A tryptophan on a helix is the most distinctive residue of this site, which also includes a loop tyrosine and several charged side chains. The target is the co-chaperone DjlA N-terminal domain-containing protein of Sandaracinus amylolyticus, and the binder is a nanobody.

Target sequence: MDFTQLNPQERLALAALVRTMLRLDRSYSSEESERLHAIAEELGDPEAFWEAIERAAQSVTNERELEAVTRGVTRPESRELMLDVLESVAAAEVESSAELKMLADLRALWNMPAPA

Starting nanobody: EVQLVESGGGLVQAGGSLRLSCAASGSIPRIIGSRWYRQAPGKQRELVASITSGGSTKYVDSVKGRFTISRDNAENTLYLQMNSLKPEDTAVYYCWDLILGDDIYIYWGQGTQVTVSS

In silico complex, binder last:
């Protein structure tokens, strides 16, 4: 799994989606904190990941902007990577219904099958 | 609003020690990760050390065994203990906090100068 193979628009989209998912879980746990750090490390370039988070905070500030950057992710391998990351972020003690709905909506937007 | 204030920098002879502190002020944030960066004159800012809220640490190779990052969660204060200092450690040191509030935020301190003379 390699964040460095995402282009700048895809990095921005992933960062914006991660931020959106974290906002859905208002009871952010220490377990989610550790998972987020592990994801940044597993993506291979934690510095670039955090830079994308900073940029997303400034440039993707509403639902319309989020939808625009999300629709801009067209490569299937990028979509698969981002869904894997978001599922990892959502895998707390018990995934919330809001996080599951976000993932389902994203799969629908990207015409991807539900997971087995 | 969170503000990060570094302290503990200064002039020290090679082989000496310093302890840097980074205190978070304002609303008490949920800090989920912290880092020290440094920038020497004419060089790019580089990561020195990181610590997660779970206590996992990482260091750049040039400081392993000499520097220790730690966090006092009760005081919301990040530390960098720097031992066996070398002239090449001379830089402005910056703290960096990853904060979860109503969104995810990253804050930087303004920096503290560390100068190591031979």
């Amino acid at each position: 799994m390699d964040f460095t193979q995402l282009n700048p628009q895809e990095r921005l989209a992933l960062a914006a989606l991660v931020r959106t998912m974290l906002r859905l879980d208002r009871s952010y746990s220490s377990e989610e904190s550790e998972r987020l750090h592990a994801i940044a490390e597993e993506l291979g370039d934690p510095e670039a990941f955090w830079e994308a988070i900073e940029r997303a905070a400034q440039s993707v500030t509403n639902e319309r902007e989020l939808e625009a950057v999300t629709r801009g992710v067209t490569r299937p391998e990028s979509r698969e990577l981002m869904l894997d990351v978001l599922e990892s972020v959502a895998a707390a003690e018990v995934e919330s219904s809001a996080e599951l709905k976000m993932l389902a909506d994203l799969r629908a937007l990207w015409n991807m099958p539900a997971p087995a | 609003e969170v503000q990060l204030v570094e302290s503990g920098g200064g002039l020290v002879q090679a082989g000496g020690s310093l302890r840097l502190s980074c205190a978070a002020s304002g609303s008490i944030p949920r800090i989920i990760g912290s880092r020290w960066y440094r920038q020497a004159p004419g060089k790019q800012r580089e990561l020195v050390a990181s610590i997660t809220s779970g206590g996992s640490t990482k260091y750049v190779d040039s400081v392993k065994g000499r520097f220790t990052i730690s966090r006092d969660n009760a005081e919301n204060t990040l530390y960098l203990q720097m031992n066996s200092l070398k002239p090449e450690d001379t830089a402005v040191y910056y703290c960096w906090d990853l904060i979860l509030g109503d969104d995810i935020y990253i804050y930087w301190g303004q920096g503290t100068q560390v100068t190591v003379s031979s």

All structures and binding outcomes here come from computation, not experiment. Numbering is sequential along each chain, following no antibody scheme. Changes are always in the binder. Each candidate is built from and compared with the reference, the best design so far, and its changes are dropped unless it becomes the reference.

## Candidate 1

The changes are L to A at position 98, I to L at 104 and I to F at 106, all in CDR3. The original residues touch, respectively, target W50, R19, and the W50/I53/E54 patch. Predicted affinity falls sharply. No reliable complex emerges, so contacts cannot explain the loss.

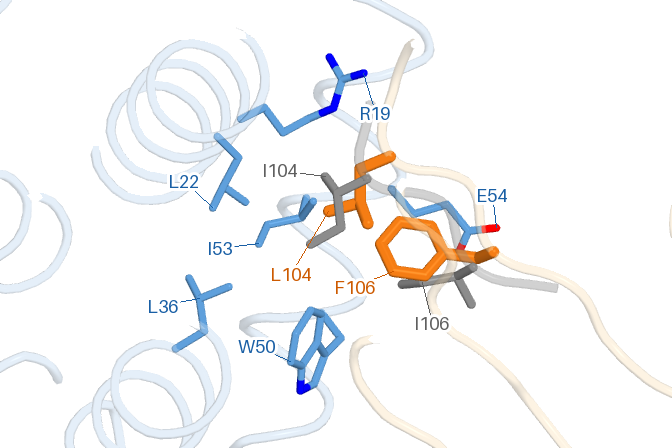
Changes I to F at 106 and I to L at 104 near target R19 and W50, with old side chains gray, new ones orange and target residues blue. Only one of the repeated predictions is pictured each time, with dashes for its possible hydrogen bonds; some don't hold up in repeat predictions, and the text doesn't count them.

## Candidate 2

R becomes Y at position 30, I becomes G at 32, and G becomes S at 54. Binder R30 and I32 lie against target Y28, I32 also meets S33 and H37, and the G54 backbone hydrogen-bonds to target E34. The variant is predicted to bind far more strongly and becomes the reference.

Y30 covers target Y28 and S29 and bonds to the S30 backbone. G32 keeps the backbone bonds, and S54 bonds to target E34. Aromatic packing on the loop may help, though no change is isolated here.

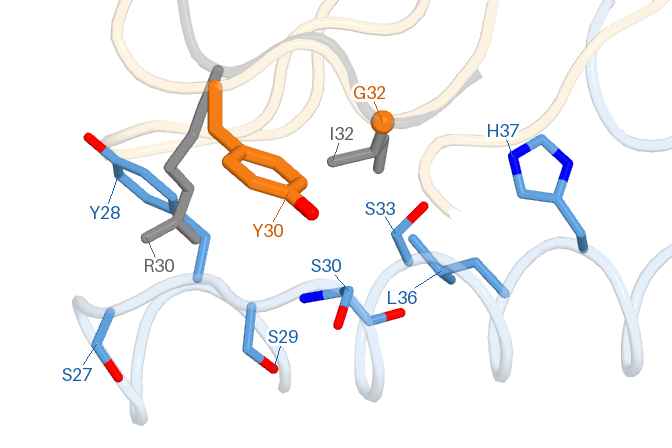
Changes R to Y at 30 and I to G at 32, near target Y28, S29, S33 and H37.

## Candidate 3

T to H at position 52 accompanies I to V at 106. T52 bonds to target E34 and touches H37, while I106 rests on the W50 patch. The pair seems to hurt modelled binding. H52 loses the E34 bond and the shorter valine scarcely reaches its patch; either could be responsible.

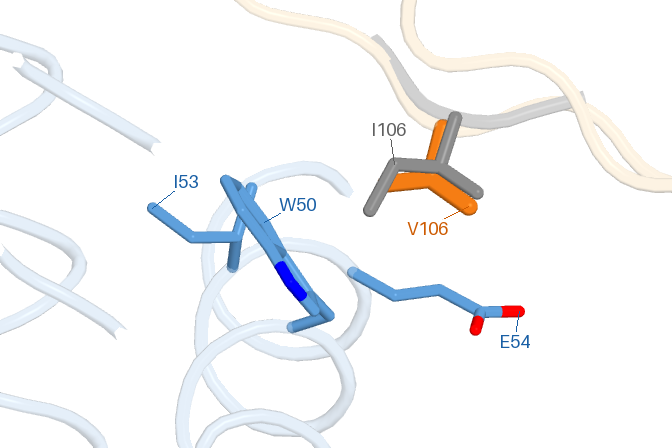
Change I to V at 106, beside target W50, I53 and E54.

## Candidate 4

W to M at position 96 replaces a ring lying against target W50. With methionine in place, predicted binding is far weaker. The model gives no dependable placement, but a flexible chain plausibly cannot replace broad aromatic contact.

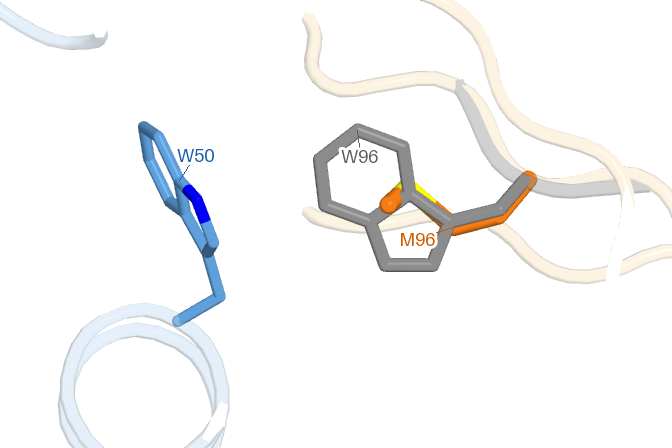
Change W to M at 96, overlaid on the earlier pose beside target W50.

## Candidate 5

S returns to G at position 54, and L becomes M at 100. The old residues contact target E34 and S33, respectively. Predicted affinity improves, making this the reference. G54 bonds to target E34 through its backbone, and binder S56 adds another bond there. M100 reaches target L22 and Y28, perhaps because an unbranched chain fits more easily, although the two changes share the credit.

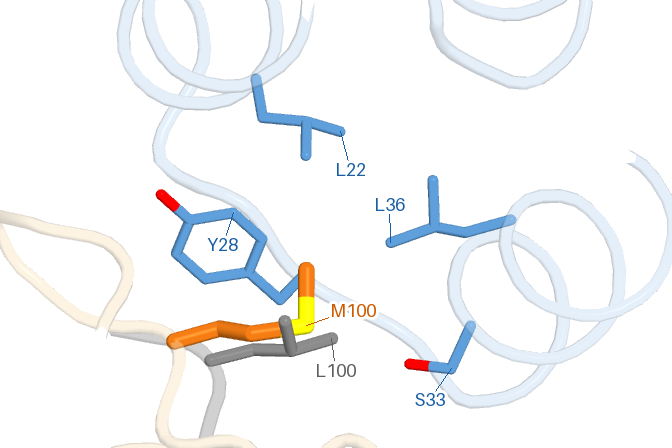
Change L to M at 100, among target L22, Y28 and S33.

## Candidate 6

The changes are G to S at position 101, D to N at 102 and D to H at 103. The G101 backbone bonds to target Y28, D102 grazes target R23 and R26, and D103 forms salt bridges with target R19 and R23. The variant is expected to bind less strongly. H103 hydrogen-bonds to both its arginines, but removing two negative charges beside this basic patch may be costly.

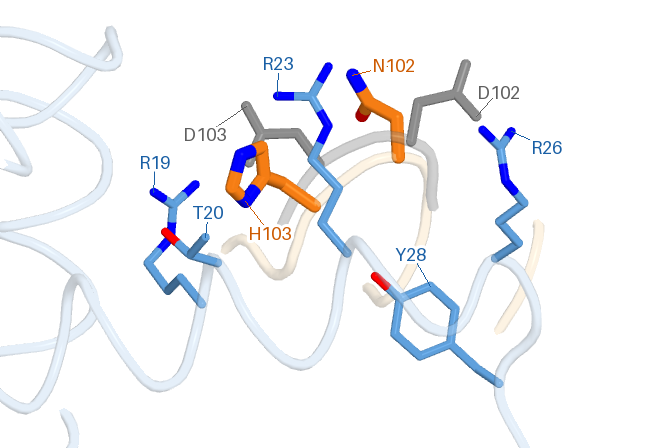
Changes D to H at 103 and D to N at 102, near target R19, R23 and R26.

## Candidate 7

L to I at position 98 joins D to W at 102. L98 touches target W50, while D102 makes little contact. In the model, this seems to hurt binding. I98 still meets W50 and W102 gains contact with target R26, so the loss has no clear explanation.

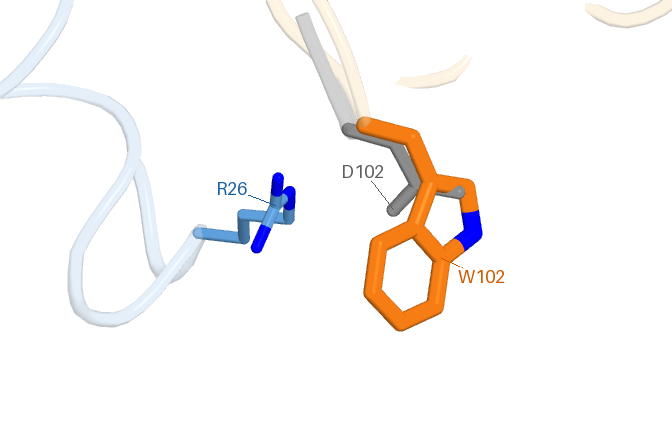
Change D to W at 102, beside target R26.

## Candidate 8

Y becomes L at position 30, R becomes D at 35, and G becomes F at 101. Y30 and G101 hold the target's Y28 loop, and R35 pairs with target E47 and touches W50. With these changes, computed binding is far weaker. No trustworthy arrangement results, though repulsion between D35 and target E47 is one possible cause.

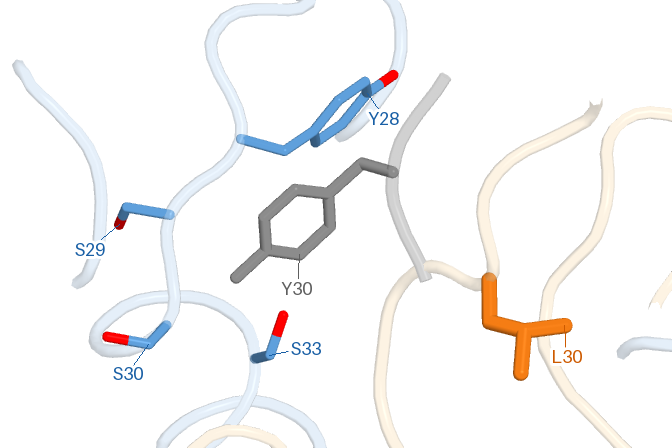
Change Y to L at 30, overlaid on the earlier pose near target Y28 and S29.

## Candidate 9

The changes are Y to W at position 30, G to P at 54 and D to E at 103. The old residues contact the target's Y28 loop, E34 and the R19/R23 pair, respectively. Predicted affinity weakens. W30 still covers the loop and E103 keeps both salt bridges. Proline has no backbone NH to donate to target E34, which may explain the decline.

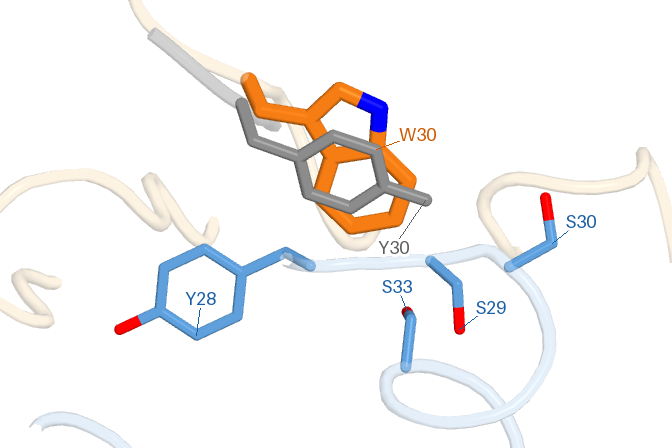
Change Y to W at 30, near target Y28, S29, S30 and S33.

## Candidate 10

Y becomes R at position 30, T becomes S at 52, and I becomes L at 104. Y30 lies on the target loop, T52 on target E34 and H37, and I104 among target R19, L22, R23 and Y28. The variant is predicted to bind far less strongly. Its placement is too uncertain to interpret.

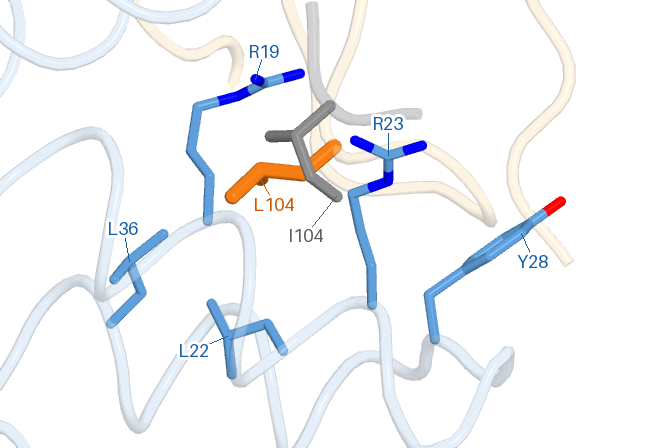
Change I to L at 104, among target R19, L22, R23 and Y28.

## Candidate 11

T to S at position 52 alone removes a methyl group from a residue touching target E34 and H37. This seems to hurt computed binding. Serine keeps the E34 hydrogen bond but loses the packing, suggesting that the methyl matters.

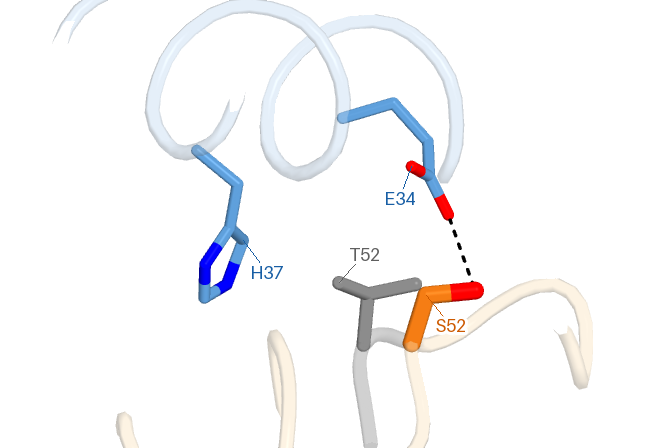
Change T to S at 52, beside target E34 and H37.

## Candidate 12

R to I at position 35 accompanies D to Y at 102. R35 contacts target E47 and W50, while D102 skirts target R23 and R26. With both in place, predicted binding is far weaker. Y102 leans on R23, but target E47 loses its salt bridge and its bond to binder Y37, a likely source of the damage.

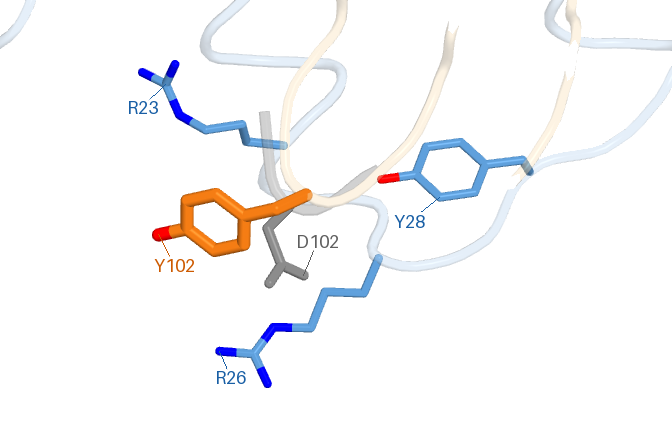
Change D to Y at 102, near target R23, R26 and Y28.

## Candidate 13

Y to R at position 30 restores the starting residue where tyrosine covers target Y28 and S29. Predicted affinity drops steeply. Arginine still touches both, suggesting that an aromatic face suits this loop better than a flexible, charged chain.

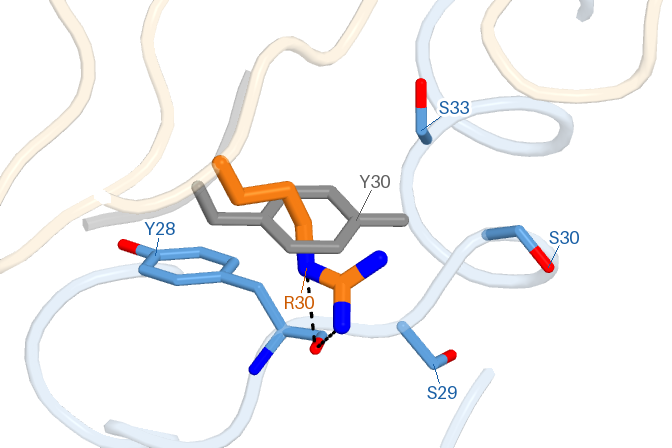
Change Y to R at 30, near target Y28, S29 and S30.

## Candidate 14

Y to W at position 30 enlarges the ring on that same loop. The variant is predicted to bind about as strongly as the reference, which stays. W30 preserves the packing on target Y28 and S29, so either ring appears adequate. This points to position 54 or 103 as the problem in candidate 9.

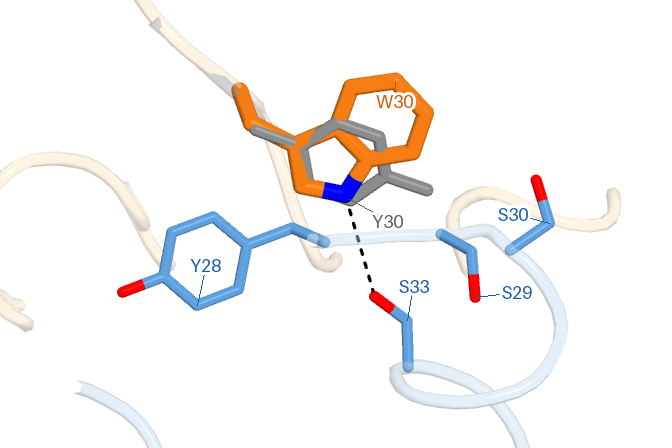
Change Y to W at 30, beside target Y28 and S29.

## Candidate 15

D to T at position 103 replaces the salt-bridge partner of target R19 and R23. This seems to help modelled binding, and the candidate becomes the reference. T103 nestles against both arginines and bonds to the R19 backbone, while binder D102 takes over the bridge to R23. The loop thus adds packing and retains a charge pair, which may be why it fares better than in candidate 6.

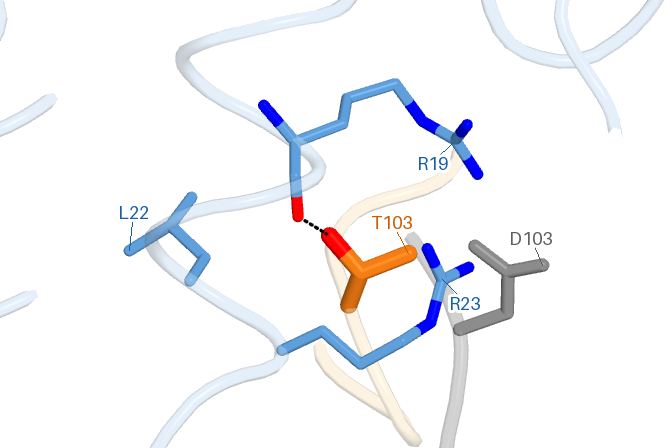
Change D to T at 103, near target R19, L22 and R23.

## Candidate 16

I to S at position 106 alters the residue resting on target W50, I53 and E54. With serine in place, expected binding is far weaker. No convincing complex forms in the model; presumably a small polar group cannot cover this largely hydrophobic patch.

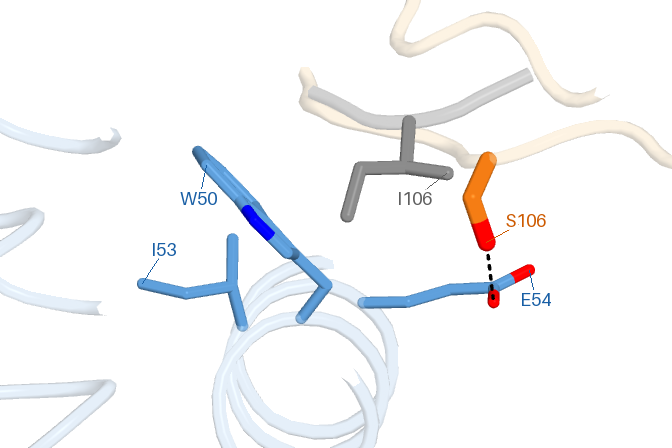
Change I to S at 106, beside target W50, I53 and E54.

## Candidate 17

M to P at position 100 replaces a chain touching target Y28, E32 and S33. Predicted affinity weakens greatly. Proline retains only Y28, and binder Y30 loses its loop contacts, suggesting that the rigid ring disturbs neighboring CDR1 too.

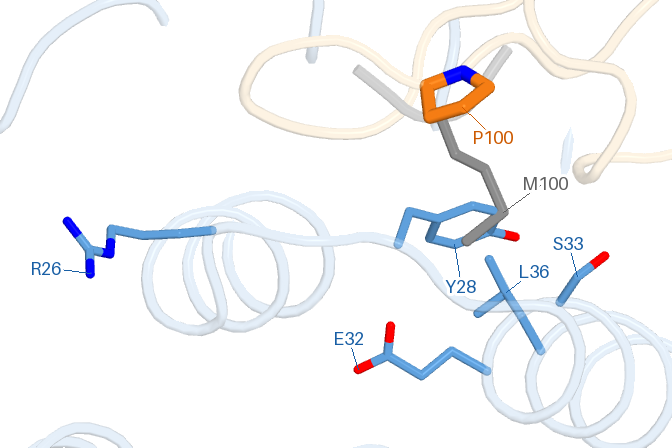
Change M to P at 100, near target Y28, E32 and S33.

## The resulting design

Candidate 15 is the best overall, with a confidently modelled interface and far stronger predicted binding than the start. It carries R to Y at 30, I to G at 32, L to M at 100 and D to T at 103.

Final sequence: EVQLVESGGGLVQAGGSLRLSCAASGSIPYIGGSRWYRQAPGKQRELVASITSGGSTKYVDSVKGRFTISRDNAENTLYLQMNSLKPEDTAVYYCWDLIMGDTIYIYWGQGTQVTVSS

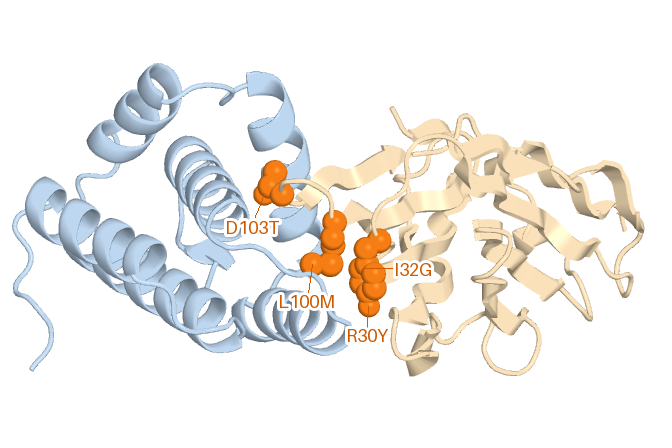
The whole final complex, with the target pale blue, the binder pale orange and side chains differing from the start as orange spheres.

The predictions favor hydrophobic cover around target W50, supplied by binder W96, L98 and I106. At the target's Y28 loop, they favor an aromatic residue at binder position 30 and a flexible methionine at 100. Binder T52 suits target H37, and positive R35 appears to suit target E47. Against target R19 and R23, the preference is for threonine at 103 with an acidic neighbor at 102.

Single changes argue against arginine at 30, serine at 52 or 106, methionine at 96 and proline at 100. Combined changes argue, less certainly, against proline at 54, losing the charge at 35, or removing both acids at 102 and 103.